# Minibinder design review: a bacterial DUF4942 domain-containing protein

Target sequence: MDEFLADSLRKMNAETGLLSVLSEQFRNSLDNNFHLFDKHAFRKHEPRQEGRNVLNASLWDIMSTGLSQYPRQLVEERSAEVRKGFYKLLEDEEFVHSITYSSNSVKQVRCRFTKAKAMFEEVFDAYPA

Starting binder sequence: NMSAYEILLAMLYEVMEDEDEGLRDLAEDLAEVVEEEMGEELSPNGPVAFLMRKMFGLDAIDN

Folding the sequences together gives this model.
């Protein structure tokens, strides 16, 4: 697994400078999440919670992947909607279960990605431009 | 040869040089998660490996 991923990244970098592009996408996603949630990024939390909870790798997974797909300016413009959608997901017991228990199973991965994708589409695709 | 984990860590370490203390702290916390998974037997199927496959577009081949 690591060998395959490392080989794929080397091919990408050697051919087109693709690793530089992926690095920019990674940084953009990280910056977007930090803009939205500050110290609570990638953590289960309540709005205006002062103390930060532990990092949740499943939230990192879906939030990093999801917010890498949208331009920073659009994410900034739709910040209130993204935050509202995120906190609504944390009220969904099935979603919370998918990021808390057996999080690497096919069922749980499918569940959290499907629900997160629906939220991102509602926020960004319902307001094109 | 650098592993995919080492590449991700390098990206996070660059963020640790940012002027924003909050962003540096977040990057440091994420790097700890990456390092923990690198040390475990489950790293090929861990959440960080999954994230890297999704972000780098390599997911279509793995079942």
């Amino acid at each position: 697994m690591d060998e395959f991923l490392a080989d794929s990244l080397r091919k990408m970098n050697a051919e087109t400078g693709l690793l530089s592009v992926l690095s920019e996408q990674f940084r953009n996603s990280l910056d977007n999440n930090f803009h939205l949630f500050d110290k609570h990024a990638f953590r289960k939390h309540e709005p205006r919670q002062e103390g930060r909870n532990v990092l949740n790798a499943s939230l990192w997974d879906i939030m990093s992947t999801g917010l890498s797909q949208y331009p920073r300016q659009l994410v900034e413009e739709r910040s209130a909607e993204v935050r509202k959608g995120f906190y609504k997901l944390l009220e969904d017991e099935e979603f919370v279960h998918s990021i808390t228990y057996s999080s690497n199973s096919v069922k749980q991965v499918r569940c959290r990605f499907t629900k997160a994708k629906a939220m991102f589409e509602e926020v960004f695709d319902a307001y094109p431009a | 040869n650098m592993s995919a984990y080492e590449i991700l860590l390098a990206m996070l370490y660059e963020v640790m040089e940012d002027e924003d203390e909050g962003l540096r702290d977040l990057a440091e916390d994420l790097a700890e998660v990456v390092e923990e998974e690198m040390g475990e037997e489950l790293s090929p199927n861990g959440p960080v490996a999954f994230l890297m496959r999704k972000m780098f577009g390599l997911d279509a081949i793995d079942n």

All structures and binding effects described here were computed, not measured.

## The binder's second helix and the loop before it

The first candidate combined D20G and L30Y, which appeared highly detrimental to predicted binding. In the starting design, binder D20 lay against target F34, and binder L30 sat among target F42, L55 and W60. The candidate could not be placed on the target with confidence. Tyrosine may have crowded that hydrophobic site, or glycine may have loosened the loop.

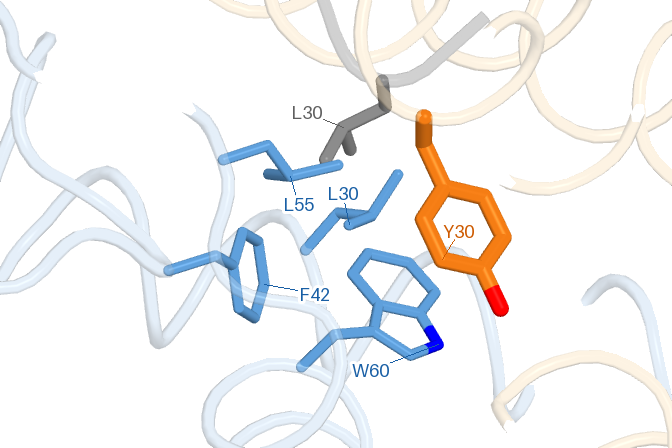
L30Y beside target L30, F42, L55 and W60, with the old side chain in gray, the new one in orange and target residues in blue. Throughout, dashed lines are the polar contacts of just the one model drawn; some don't hold up in repeat predictions, and the text doesn't count them.

What L12V, L23I, L26M and L51A together produced was much weaker predicted binding. Binder positions 12 and 51 kept their partners, but position 23 lost target L30 and position 26 lost target A41. The binder's unchanged L30 also left target F42 and L55 for F26. Smaller or reshaped side chains plausibly fitted this hydrophobic surface less well, and the starting design remained the parent sequence.

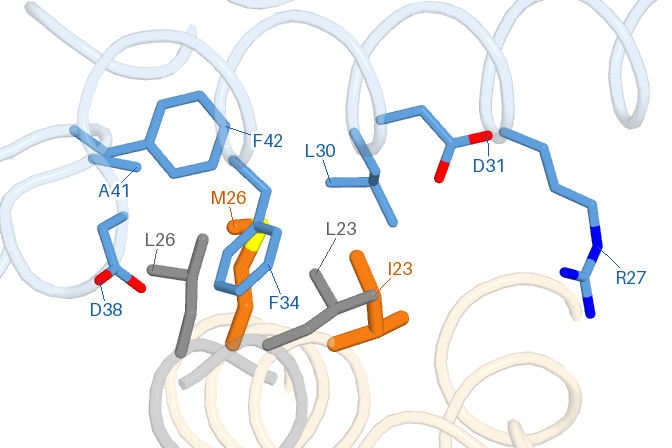
L26M and L23I near target L30, F34, A41 and F42.

## The target's hydrophobic patches and their polar edges

F50V, in the binder's third helix, likely made it a tighter binder than the parent sequence. Valine touched the same target residues as phenylalanine had: D61, V109 and F113. The pose shifted, however, bringing binder L8 onto target W60 and moving binder I7 from target L9 to L19. A smaller side chain may have let the helices settle more comfortably. F50V was carried forward.

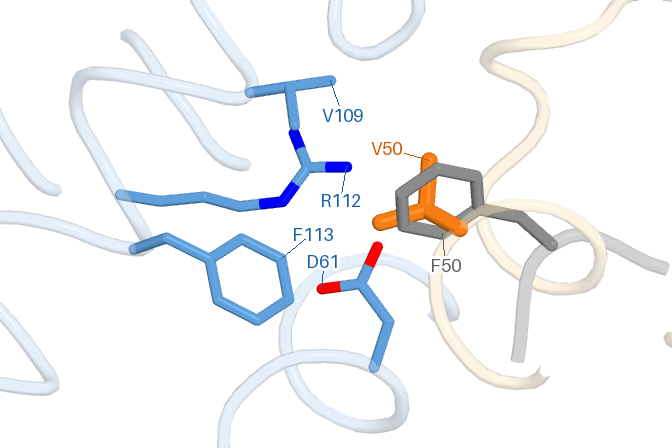
F50V beside target D61, V109, R112 and F113.

In a word, the prediction for L23I alone was neutral. Like leucine, isoleucine in the binder's second helix rested on target L30 and F34, suggesting that either shape served this patch. It was not adopted.

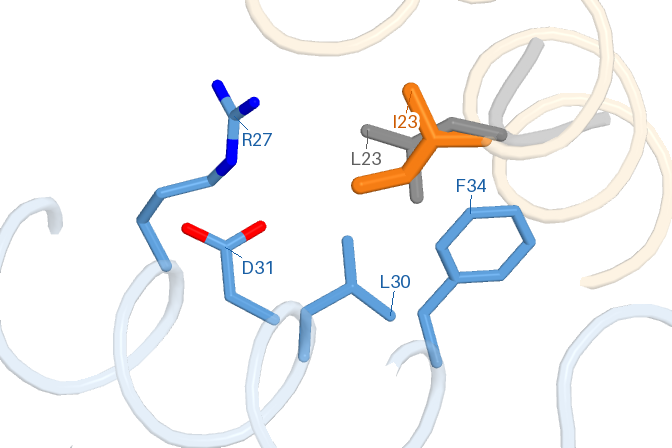
L23I beside target L30 and F34.

K54E with M55Q appeared beneficial to predicted binding. In the third helix, binder position 54 kept target F113 but lost T65. Position 55 gave up packing against target Q25 and F26, retained its backbone hydrogen bond to Q25 and its contacts with S64, T65 and S68, and added a hydrogen bond to S64. Glutamine plausibly suited these hydroxyl-bearing neighbors better than methionine, although E54 could also have contributed. Both entered the parent sequence.

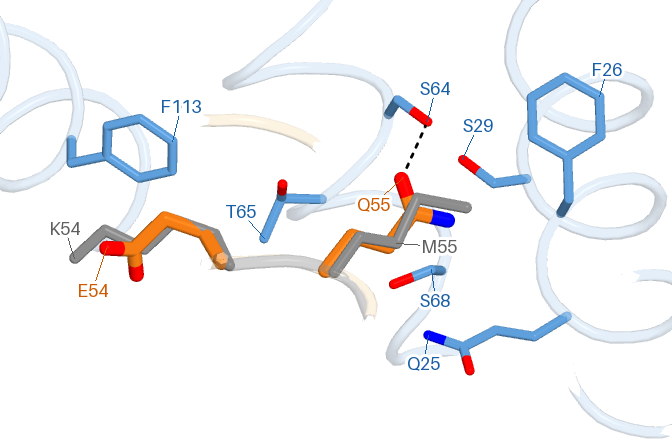
M55Q and K54E near target Q25, F26, S64, T65, S68 and F113.

## The binder's first helix and its loops

What M11Y and D20Y yielded in the model was far weaker binding. Binder M11 had nestled against target L22, S23 and F26, and D20 against F34. With both tyrosines present, no reliable pose emerged. Either ring may have been too bulky, and the pair was dropped.

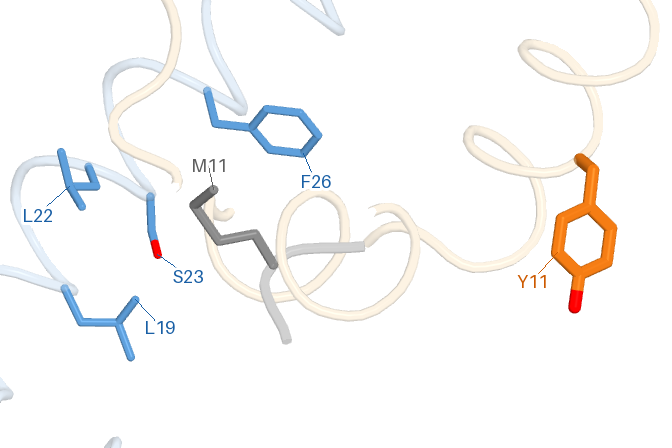
M11Y laid onto the parent sequence's pose, beside target L19, L22, S23 and F26.

M11L, L12I, G46A and N63Q likely made the candidate a tighter binder than the parent sequence. Binder L11 kept methionine's partners, while I12 reached target W60 as well as F26. Binder V15 also gained target F26, and P47 gained S58. In the loops, position 46 still only grazed target N104, and position 63 had no lasting contact. Closer packing around the target's aromatic rings was a reasonable explanation, though no substitution was isolated. All four were carried forward.

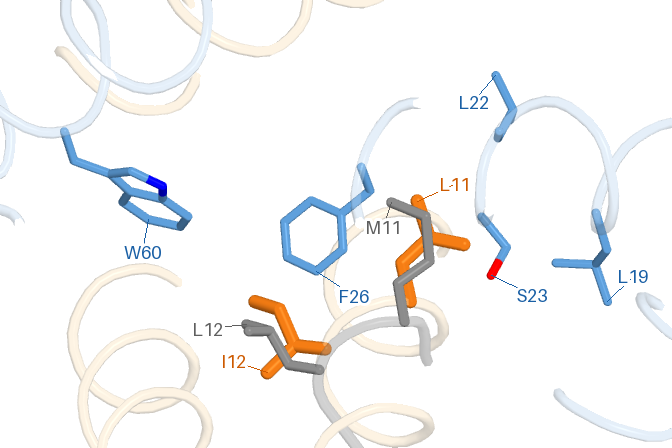
M11L and L12I near target L22, S23, F26 and W60.

Summed up briefly, the prediction for Y5R was much worse. Neither residue at this first-helix position held a steady contact with the target, yet the pose moved. Binder D20 and L23 left target F34, D20 approached the like-charged target D31, and binder V33 lost target W60. The tyrosine may have supported the binder's own fold, and it was retained.

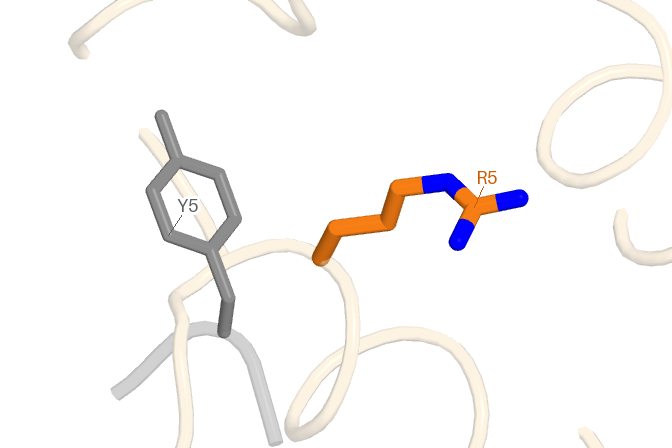
Y5R, with no target residue close enough to be drawn.

E19R with L23I appeared inconsequential for predicted binding. Binder loop position 19 made no stable target contact with either charge, and I23 kept target F34 but lost target L30. Other contacts lapsed without evident cost, including binder D20 with target F34. The parent sequence stayed unchanged.

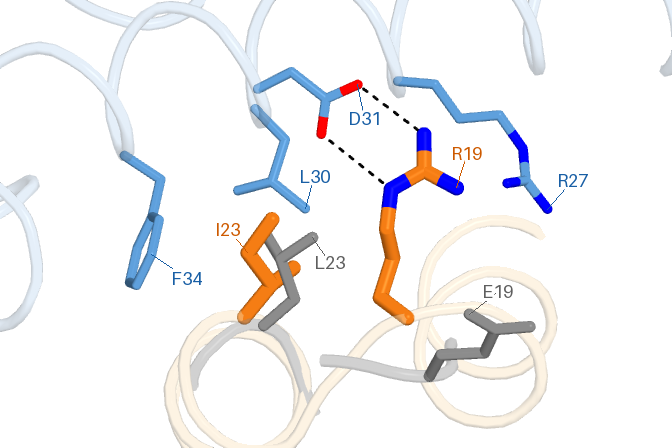
L23I and E19R, with target R27, L30, D31 and F34.

## Around target W60, S64 and N104

What A10N, L51F, E54M and Q55R gave together was sharply weaker predicted binding. Binder position 10 lost its faint touch on target L9, and position 54 lost target F113. Binder F51 extended beyond target W60 and D61 to S64, while R55 traded the hydrogen bond to S64 for one to S68. The larger side chains may have crowded this area, but the blame could not be apportioned. None was kept.

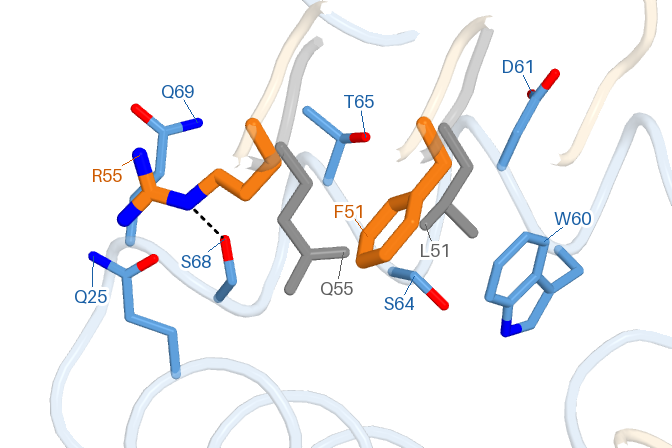
Q55R and L51F near target Q25, W60, D61, S64, T65 and S68.

E19R and S43D likely left the binder neither tighter nor looser than the parent sequence. Binder R19 again found no steady partner. Binder D43, a loop residue, formed a hydrogen bond to target N104 that serine had not, while binder V33 lost target L55. The new bond may have gained little over bonding to water, and neither substitution was adopted.

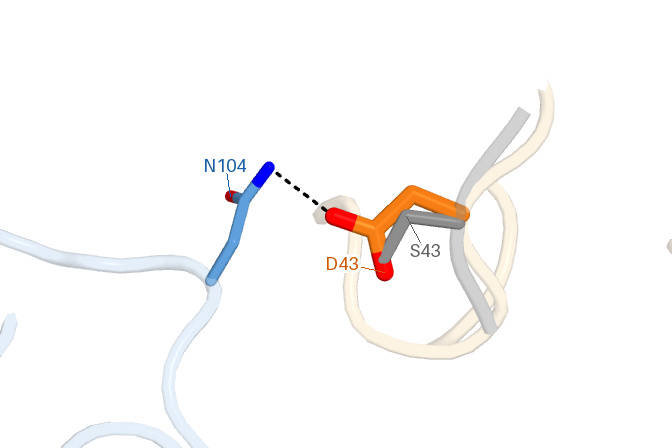
S43D beside target N104.

The short verdict on L8K with Q55N was far worse, as predicted. Binder L8 had packed against target F26 and W60, and Q55 had hydrogen-bonded to target S64. The model found no dependable arrangement for the candidate. A charged lysine would be expected to suit that hydrophobic site poorly, and asparagine may have been too short to reach S64. Both were discarded.

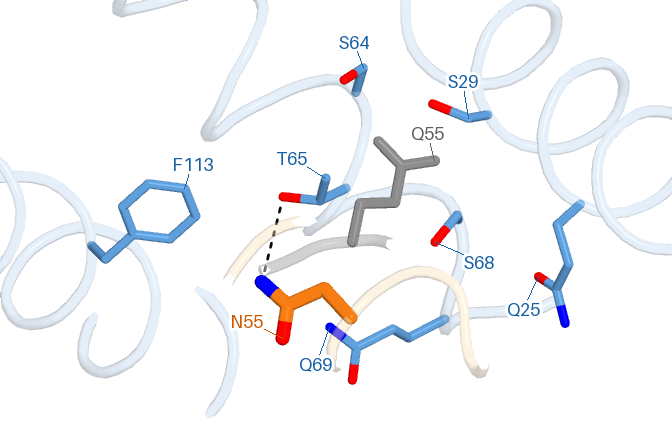
Q55N with target Q25, S64, T65 and S68.

L51Y alone appeared strongly detrimental to predicted binding. Like the earlier phenylalanine, the binder's tyrosine kept target W60 and D61 and reached S64. Binder Q55 no longer packed against S64, and binder P47 lost target S58. This suggested that a ring at position 51 encroached on the space Q55 used, so leucine stayed.

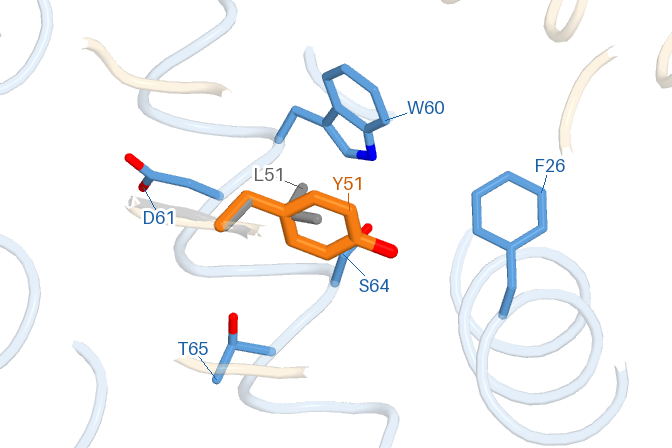
L51Y beside target W60, D61 and S64.

What N1Q, M2I, L26I and Q55I produced was much weaker binding in the model. Binder position 1 remained without a steady partner, position 2 moved from target M12 to L5, S8 and L9, and position 26 exchanged target L30 for F34 while keeping F42. Binder I55 touched target S64 and T65 but lost S68, and its side chain could not hydrogen-bond. That may have contributed, as may the repacking elsewhere. The set was not kept.

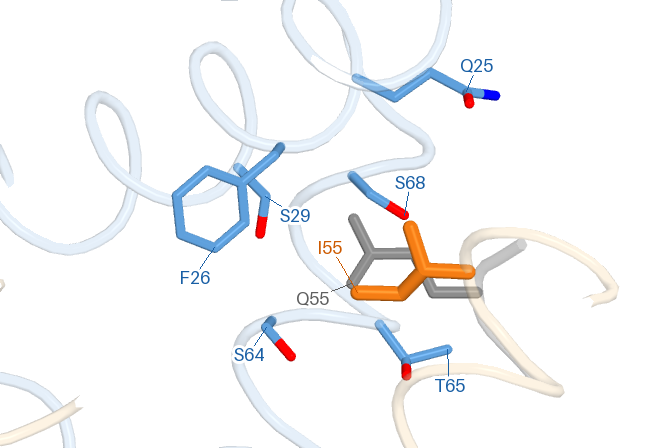
Q55I near target S64, T65 and S68.

L11M, I12L, A46S and Q55M likely made a looser binder than the parent sequence. Binder positions 11 and 46 kept their contacts, but L12 no longer reached target W60, and M55 regained target F26 at the expense of the S64 hydrogen bond. Binder E14 also lost its hydrogen bond to target S23, and V15 lost target F26. The result agreed with the earlier gains at positions 11, 12 and 55 without separating them, and the parent sequence stood.

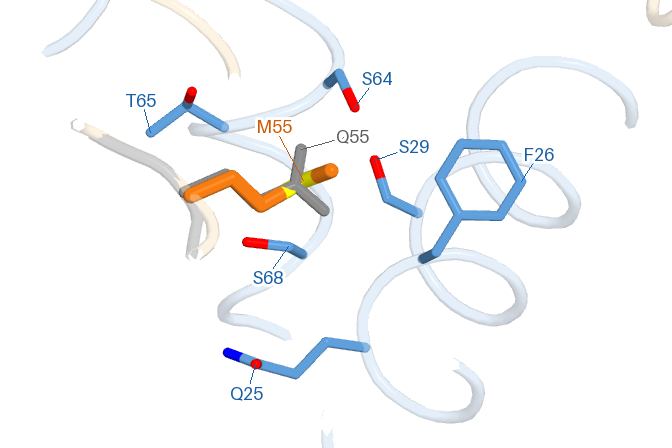
Q55M near target F26, S64, T65 and S68.

The predicted effect of the reversion V50F, put simply, was much worse. Both binder residues touched target V109 and F113, so the contacts did not explain the difference. Together with the earlier F50V result, it suggested that this site preferred the smaller side chain. Valine was retained.

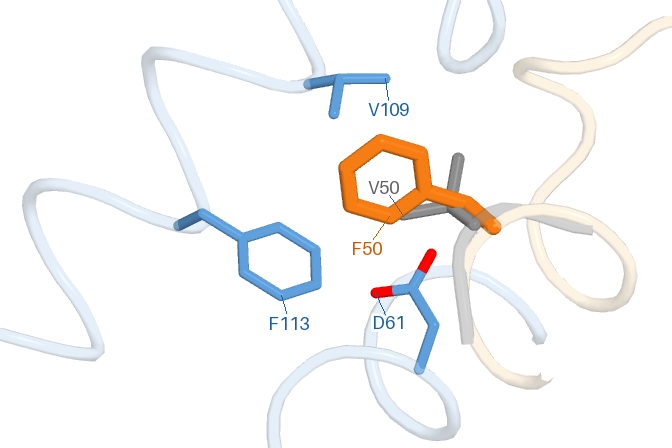
V50F beside target D61, V109 and F113.

## The resulting design and the target's preferences

The best design carried M11L, L12I, G46A, F50V, K54E, M55Q and N63Q. It was predicted to bind far better than the starting design, with a confidently modelled interface.

Final binder sequence: NMSAYEILLALIYEVMEDEDEGLRDLAEDLAEVVEEEMGEELSPNAPVAVLMREQFGLDAIDQ

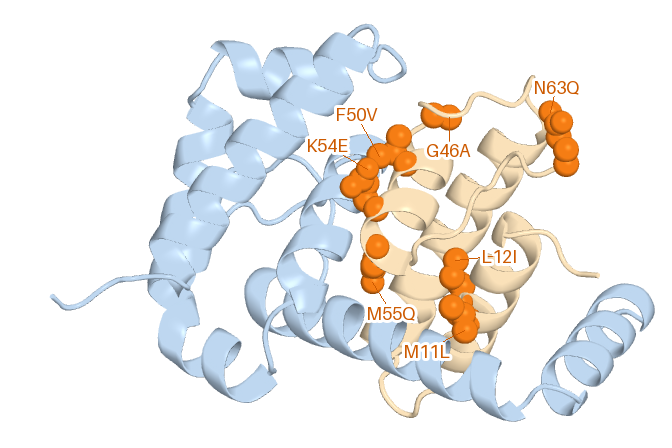
The whole final complex, with the target in pale blue, the binder in pale orange and side chains that differ from the start as orange spheres.

The predictions favored aliphatic side chains against the target's aromatic residues. Binder L8, L11, I12 and V15 covered target F26, while binder L8, I12, L30, V33, V34, V48 and L51 surrounded target W60. Binder L23, L26 and L30 covered the patch formed by target L30, F34 and F42, and position 23 also tolerated isoleucine. The clearest preferences, each tested alone, were for valine over phenylalanine at binder position 50, facing target V109 and F113, and for leucine over tyrosine at 51.

At the polar edges, the predictions favored glutamine at binder position 55, hydrogen-bonded to target S64, although it was never varied alone. Binder D18 formed a salt bridge with target R27, and binder D29 with target R43 and R52, but neither was tested. Changes at binder loop positions 19 and 43 brought no evident benefit.

The predictions argued against aromatic rings at binder positions 50 and 51, and against replacing Y5 with arginine despite its lack of steady target contact. Less firmly, because other substitutions accompanied them, they also disfavored tyrosine at 11, 20 or 30, glycine at 20 and lysine at 8.